# Side-chain edits in a minibinder against Vibrio RelE

The target is RelE from Vibrio, the toxin of a toxin–antitoxin addiction module.

Target sequence: MTRKVFLSNFTDWTTPSNSQLVQDLKQYFQQKELPTSIGRDAPLNRPKDALFAGLMHIHIGDFNEVTYQYYRTSDDWIIYASGLYTDSVLLIDVLSPNAHSRAEQMDLMNQYIKLADEFRNKL

Starting binder, 88 residues: MKEIDILPLPGPPLFFLEKEDGGIKVKKLNKKEKEELKKEAEKGIKEKIKKSPEARKRYEENKKRYEGKSEEELQKEVKEFAKRIRPA

The predicted pose of the binder on its target:
Amino acid sequence: MTRKVFLSNFTDWTTPSNSQLVQDLKQYFQQKELPTSIGRDAPLNRPKDALFAGLMHIHIGDFNEVTYQYYRTSDDWIIYASGLYTDSVLLIDVLSPNAHSRAEQMDLMNQYIKLADEFRNKL
Amino acid sequence: MKEIDILPLPGPPLFFLEKEDGGIKVKKLNKKEKEELKKEAEKGIKEKIKKSPEARKRYEENKKRYEGKSEEELQKEVKEFAKRIRPA
């Protein structure tokens, strides 16, 4: 399966750490593998508009000792949008550190929601 | 599951984004593709909106973004959006 992976302009994806993370996420989305850096993958549901827009978050870290993806939790997240009618994803941002508290910032979340809507609506 | 939680679009999508060398191509959907996606977009929308005032408000706001725009205006918006993203 050839999921299409796109990158936003919210962050510089070309830094060494972000570049490695993009490679891991391509392995995860495109080859259905689970790198040890990739953890829980779940919807964002606060606010409800995030859920409706298809916003997701993936926990990132060093999960060598954690077998089940659901239990791979961290306070460092990738924010991404899932396509509605396509197998495309848009990597939006890296929330690190303090992802849980930063995700409470509604101005930031509204920006993610707007971008996700634009992505999956194709306008 | 995931598809049930995500609100359907208020109307059928008109374009797809495709990767090409060094960029993104906007592909216009033909009449058959639009009709097929229209049917899929309509699934479950009535029940979700009926059960959730938040979902209804969100759907109506999204609907306003499309109303009154020609296909040409929407294509221009999609092309401008595609400039703000890049393939991984």

The site on the target takes in an N-terminal strand (Lys4 to Leu7), a patch around Phe52, the loop bearing Tyr85, and the last helix through to the C-terminal Leu123. All structures and binding outcomes here are computed rather than measured. Each mutant is built on the best design so far, the incumbent, and compared with it. Residues below belong to the binder unless assigned to the target.

1. Together, Asp5Tyr, Leu7Trp and Arg86Tyr render the binder neither more nor less potent in predicted binding. Tyr86 keeps the backbone hydrogen bond and packing that arginine makes with target Leu7. The pose shifts: position 5 moves from target Leu51 to target Lys4 and Phe6, and position 7 from target Phe52 and Arg120 to target Lys122 and Leu123. The starting design remains the incumbent.

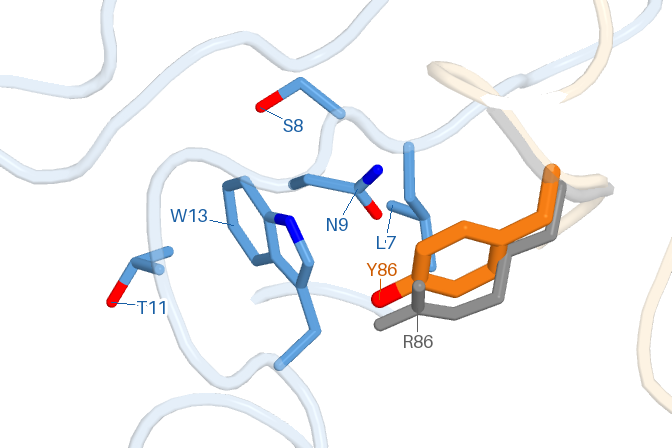
Arg86Tyr is shown with the old side chain gray, the new one orange, and target residues including Leu7, Ser8 and Asn9 blue. In every panel, a dashed line is a polar contact in that particular model; the text follows the consensus of the predictions, so the two can differ.

2. Carrying Pro13Leu and Ile85Val, the binder is expected to attach about as firmly, and neither loop edit is kept. Leu13 gives up proline's contact with target Tyr85, while the smaller Val85 still reaches target Phe6 and Leu90. The pose moves, and its gains and losses may cancel.

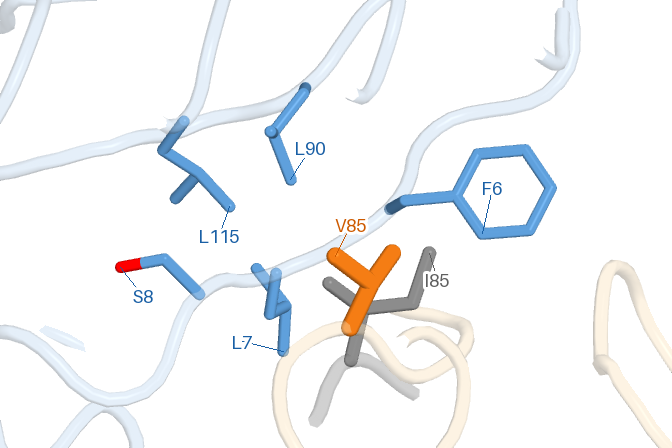
Ile85Val is shown with target Phe6, Leu90 and Leu115.

3. With Pro8Val, Lys38Gln and Lys48Arg, predicted binding goes up, and this mutant becomes the incumbent. In the first helix, Lys48 has no steady partner, whereas Arg48 forms a salt bridge with target Asp87, lies against target Tyr85 and Thr86, and hydrogen-bonds to that loop's backbone. Val8 only grazes the target's C-terminus, and Gln38 makes no lasting contact. The pose also shifts, so no single edit can take the credit.

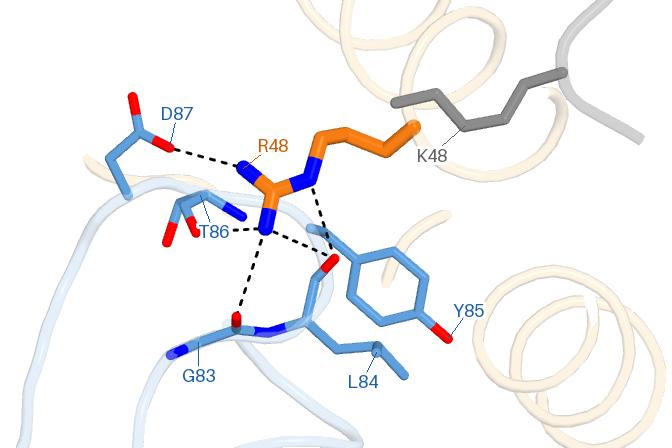
Lys48Arg is shown with target Gly83 to Asp87, the old binder laid onto the new pose.

4. Ile4Val and Ile45Ala render the binder less potent in the prediction and are discarded. Loop position 4 brushes target Lys4 either way. In the first helix, alanine loses the packing of Ile45 against target Tyr85, and uncovering that ring is the likelier cost.

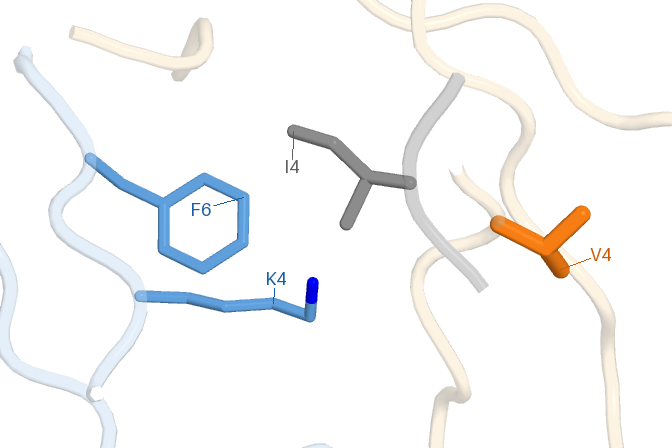
Ile4Val is shown with target Lys4 and Phe6.

5. Carrying Phe81Leu, the binder is expected to attach less firmly, so the incumbent stands. From the third helix, Phe81 rests against target Glu118, Phe119 and Lys122. Leucine keeps the charged neighbours but loses target Phe119, which suggests that contact between the aromatic side chains matters.

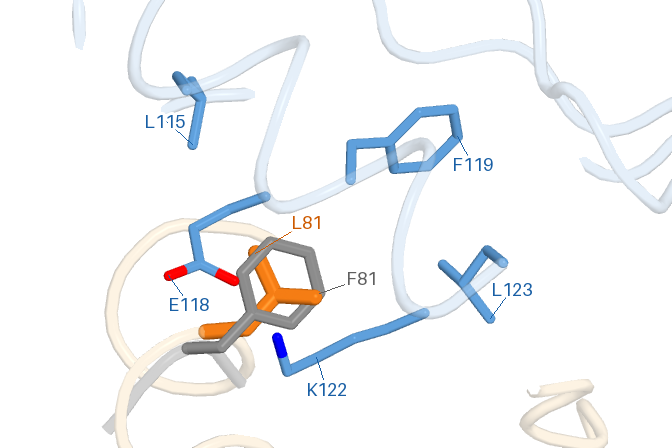
Phe81Leu is shown with target Glu118, Phe119 and Lys122.

6. With Pro12Gly, predicted binding goes up sharply, giving a new incumbent. Neither residue at this loop position holds a contact with the target, but nearby Pro10 now meets target Lys122, and the Ala55 backbone hydrogen-bonds to target Tyr85. Glycine allows backbone angles that proline forbids and may let the loop settle, although these modest contact changes do not fully explain the gain.

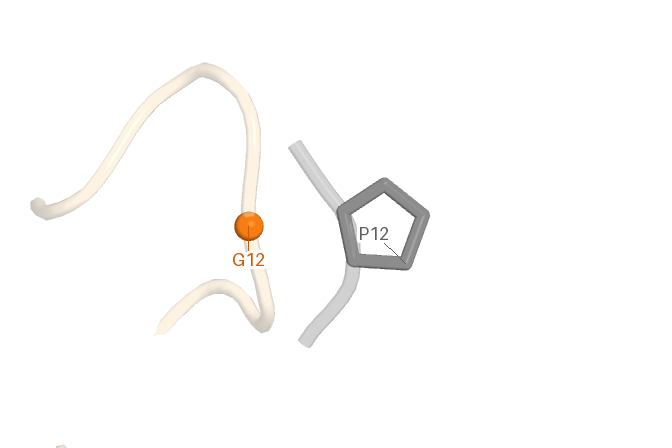
Pro12Gly is shown with no target residue near enough to draw.

7. Phe81Trp renders the binder less potent in modelled binding and is not kept. Tryptophan retains the packing against target Phe119, Lys122 and Leu123 but loses target Glu118, while new hydrogen bonds appear elsewhere. Since leucine also falls short, this surface seems to prefer the size and shape of a phenyl ring.

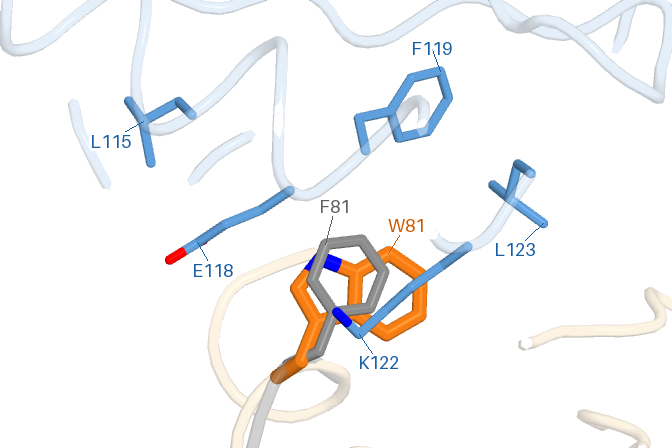
Phe81Trp is shown with target Glu118, Phe119, Lys122 and Leu123.

8. Carrying Ile4Leu, Phe16Ala and Ile49Leu, the binder is predicted to attach less firmly, and the mutant is set aside. Leu4 sits more loosely than isoleucine on target Lys4 and Phe6, while Leu49 gains contact with target Tyr85 and Ala55 loses its hydrogen bond there. Position 16, in the second strand, has no steady target partner, so any effect of it is probably indirect.

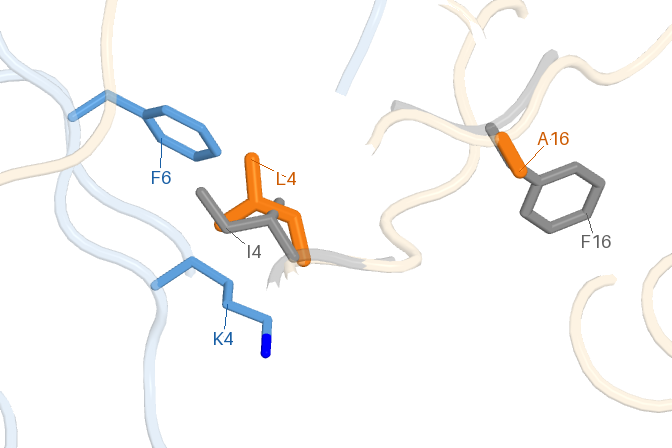
Ile4Leu and Phe16Ala are shown with target Lys4 and Phe6.

9. With Leu9Pro and Pro87Lys, computed binding goes down steeply, and both loop edits are dropped. Leu9 lies against target Lys122 and pairs with it backbone to backbone. Proline, conformationally restricted and lacking an amide hydrogen, does neither, and Ile6 and Val8 lose packing too. This disruption probably outweighs the closer contact of Lys87 with target Phe6.

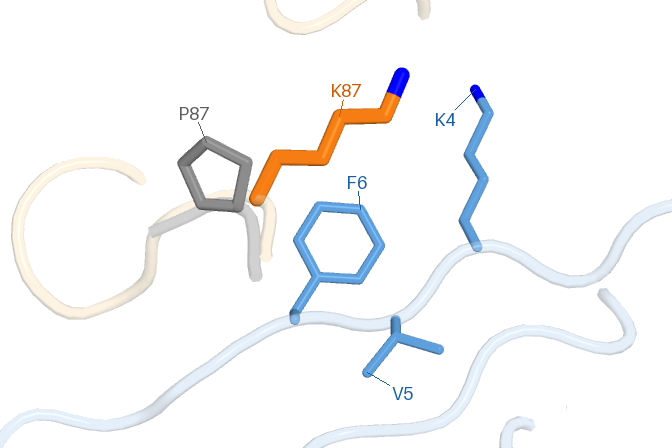
Pro87Lys is shown with target Lys4, Val5 and Phe6.

10. Glu3Lys and Arg65Ala are predicted to render the binder less potent, leaving the incumbent in place. Only glancing contacts disappear, those of Glu3 with target Lys4 and Arg65 with target Asn121. Placing a positive charge near a target lysine could be unfavourable, but the contacts explain little.

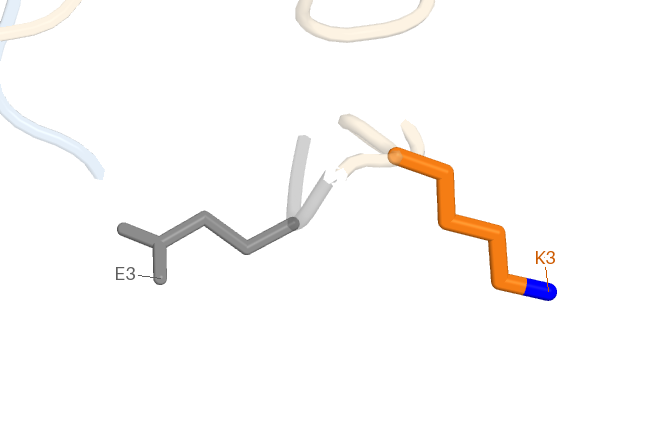
Glu3Lys is shown with no target residue within drawing range.

11. Carrying Ile4Leu and Leu7Ile, the binder is expected to attach more firmly, and this mutant becomes the incumbent. In the first strand, Leu7 only skims target Thr86, Lys122 and Leu123, whereas Ile7 settles against the threonine. Leu4 loosens its hold on the target's N-terminal strand. Isoleucine's β-branching suits a strand and may explain the gain, though the edits are not separated.

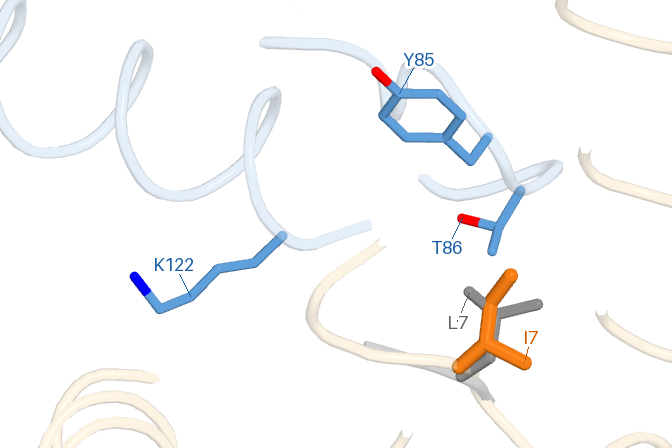
Leu7Ile is shown with target Tyr85, Thr86 and Lys122.

12. With Glu3Lys, Asp5Leu and Ile6Val, predicted binding falls a long way, and none is kept. Leu5 reaches target Phe6, but position 3 loses its backbone hydrogen bond to target Lys4. Where Ile6 nestles among target Lys4, Phe6 and Leu123, valine merely grazes the last. The backbone bond between Leu9 and target Lys122 also goes, suggesting that the whole segment is unseated.

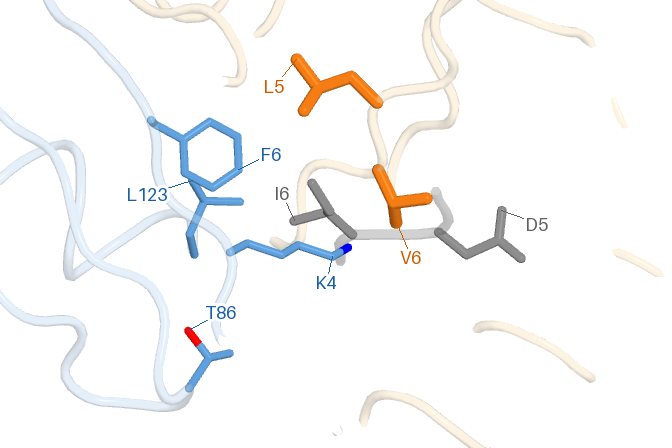
Ile6Val and Asp5Leu are shown with target Lys4, Phe6 and Leu123.

13. Ile6Val and Ile49Leu leave the binder's predicted potency about the same, so the incumbent stays. Here Val6 keeps all of isoleucine's partners, and Leu49 lightly touches target Tyr85. The preceding mutant's large loss therefore probably involves Glu3Lys or Asp5Leu rather than valine alone.

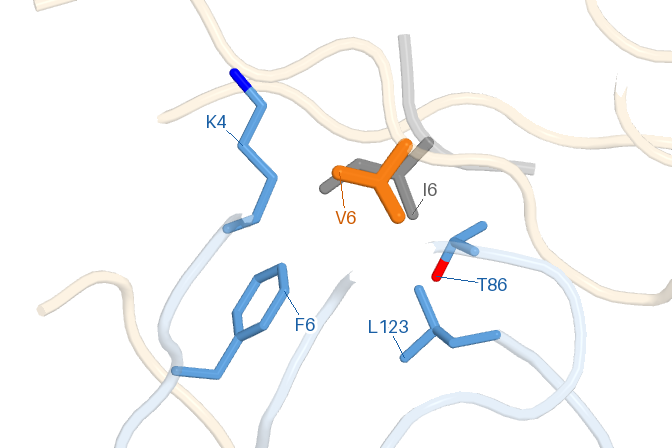
Ile6Val is shown with target Lys4, Phe6 and Leu123.

14. Carrying Arg48Val, the binder is expected to attach with roughly equal firmness, and the incumbent keeps arginine. Valine gives up the salt bridge to target Asp87 and the hydrogen bonds to the backbone of target Leu84 and Thr86, yet still lies against target Tyr85. That polar network apparently adds little here, perhaps because water competes for it.

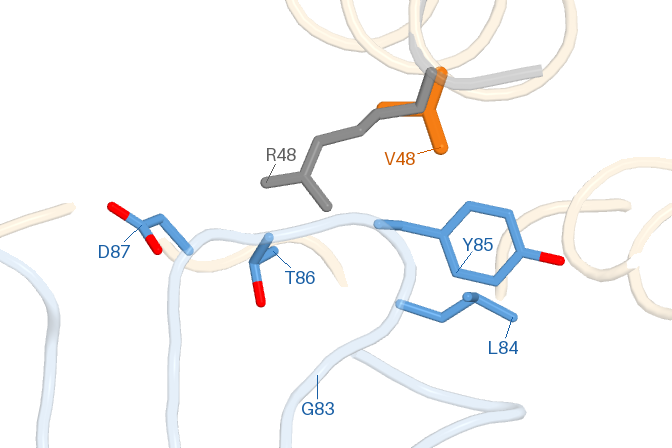
Arg48Val is shown with target Gly83 to Asp87.

15. With Phe16Ala and Ile49Leu, modelled binding goes down, and the pair is discarded. Position 16 has no steady target contact and Leu49 only brushes target Tyr85, yet Ile7, Ala55 and Arg58 each lose an interaction. Since Ile49Leu is tolerated in mutant 13, suspicion falls on removing Phe16, which may support the binder's own fold.

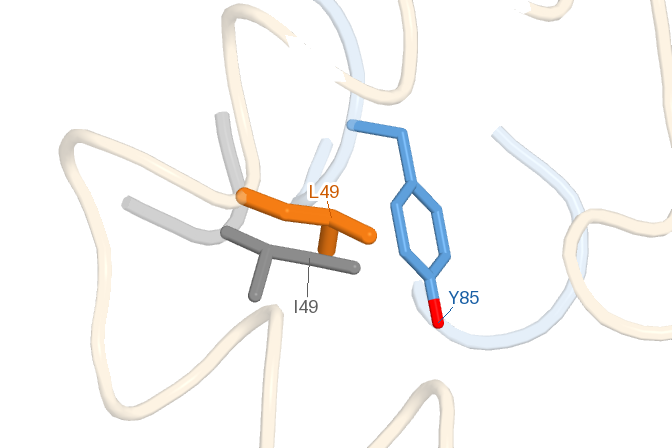
Ile49Leu is shown with target Tyr85.

16. Lys46Glu renders the binder neither more nor less potent in the prediction and is not adopted. This first-helix position makes no lasting target contact with either charge, consistent with its indifference to the reversal.

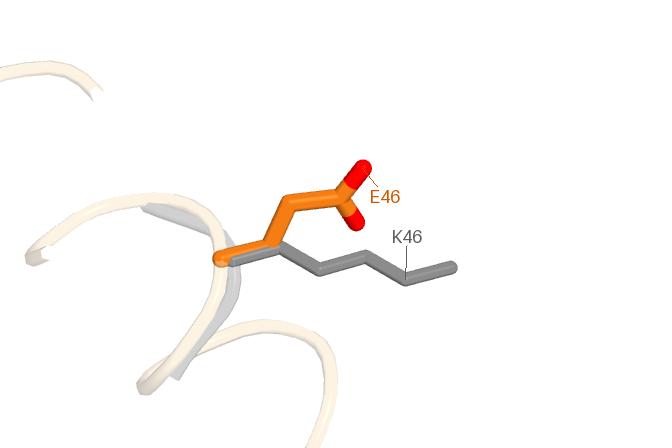
Lys46Glu is shown with no target residue close enough to appear.

17. Carrying Glu3Ala and Ile7Val, the binder is predicted to attach less firmly, and the incumbent stands. Ala3 loses the backbone hydrogen bond to target Lys4. Val7 is still β-branched but one carbon smaller, and it trades packing on target Thr86 for faint contact with target Lys122 and Leu123. Either loss could be responsible.

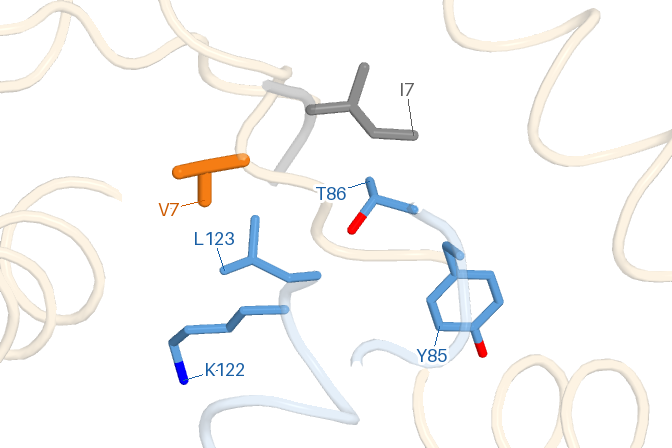
Ile7Val is shown with target Thr86, Lys122 and Leu123.

The best design overall is mutant 11, which carries Ile4Leu, Leu7Ile, Pro8Val, Pro12Gly, Lys38Gln and Lys48Arg. Its predicted binding is far better than that of the starting design, and its interface is modelled with confidence.

Final sequence: MKELDIIVLPGGPLFFLEKEDGGIKVKKLNKKEKEELQKEAEKGIKERIKKSPEARKRYEENKKRYEGKSEEELQKEVKEFAKRIRPA

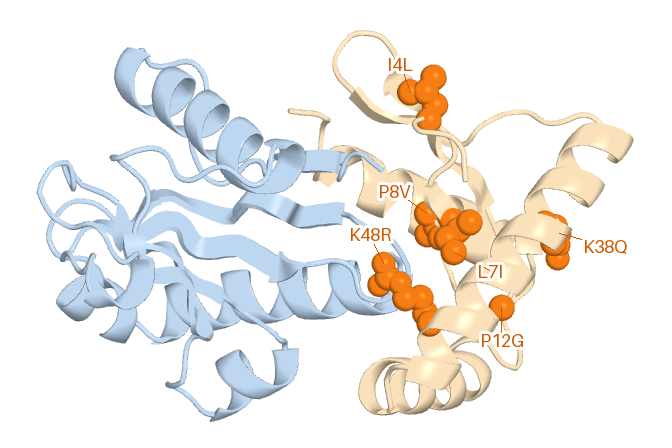
The whole final complex is shown with the target pale blue, the binder pale orange, and side chains that differ from the start as orange spheres.

Against this target, the predictions favor nonpolar packing held in register by backbone hydrogen bonds. Ile6, Ile24 and Ile85 cover target Phe6, with valine apparently tolerated at 6 and 85, while the backbones of Arg86 and Ala88 pair with the target's N-terminal strand. At the target's C-terminal end, phenylalanine is preferred at 81, and Leu9 pairs with target Lys122, a bond missing from both steeply weakened mutants. Glycine is strongly favored over proline in the adjoining loop at 12.

Facing the target's Tyr85 loop, the predictions lean toward isoleucine at 7 and a side chain at 48 that reaches the ring, whether charged or not. Glu54, Arg58, Glu77 and Arg84 form salt bridges with the target's last helix, though no mutant tests them. The changes to avoid are leucine or tryptophan at 81 and, on the less certain evidence of combined edits, proline at 9, alanine at 16 or 45, and replacement of Glu3.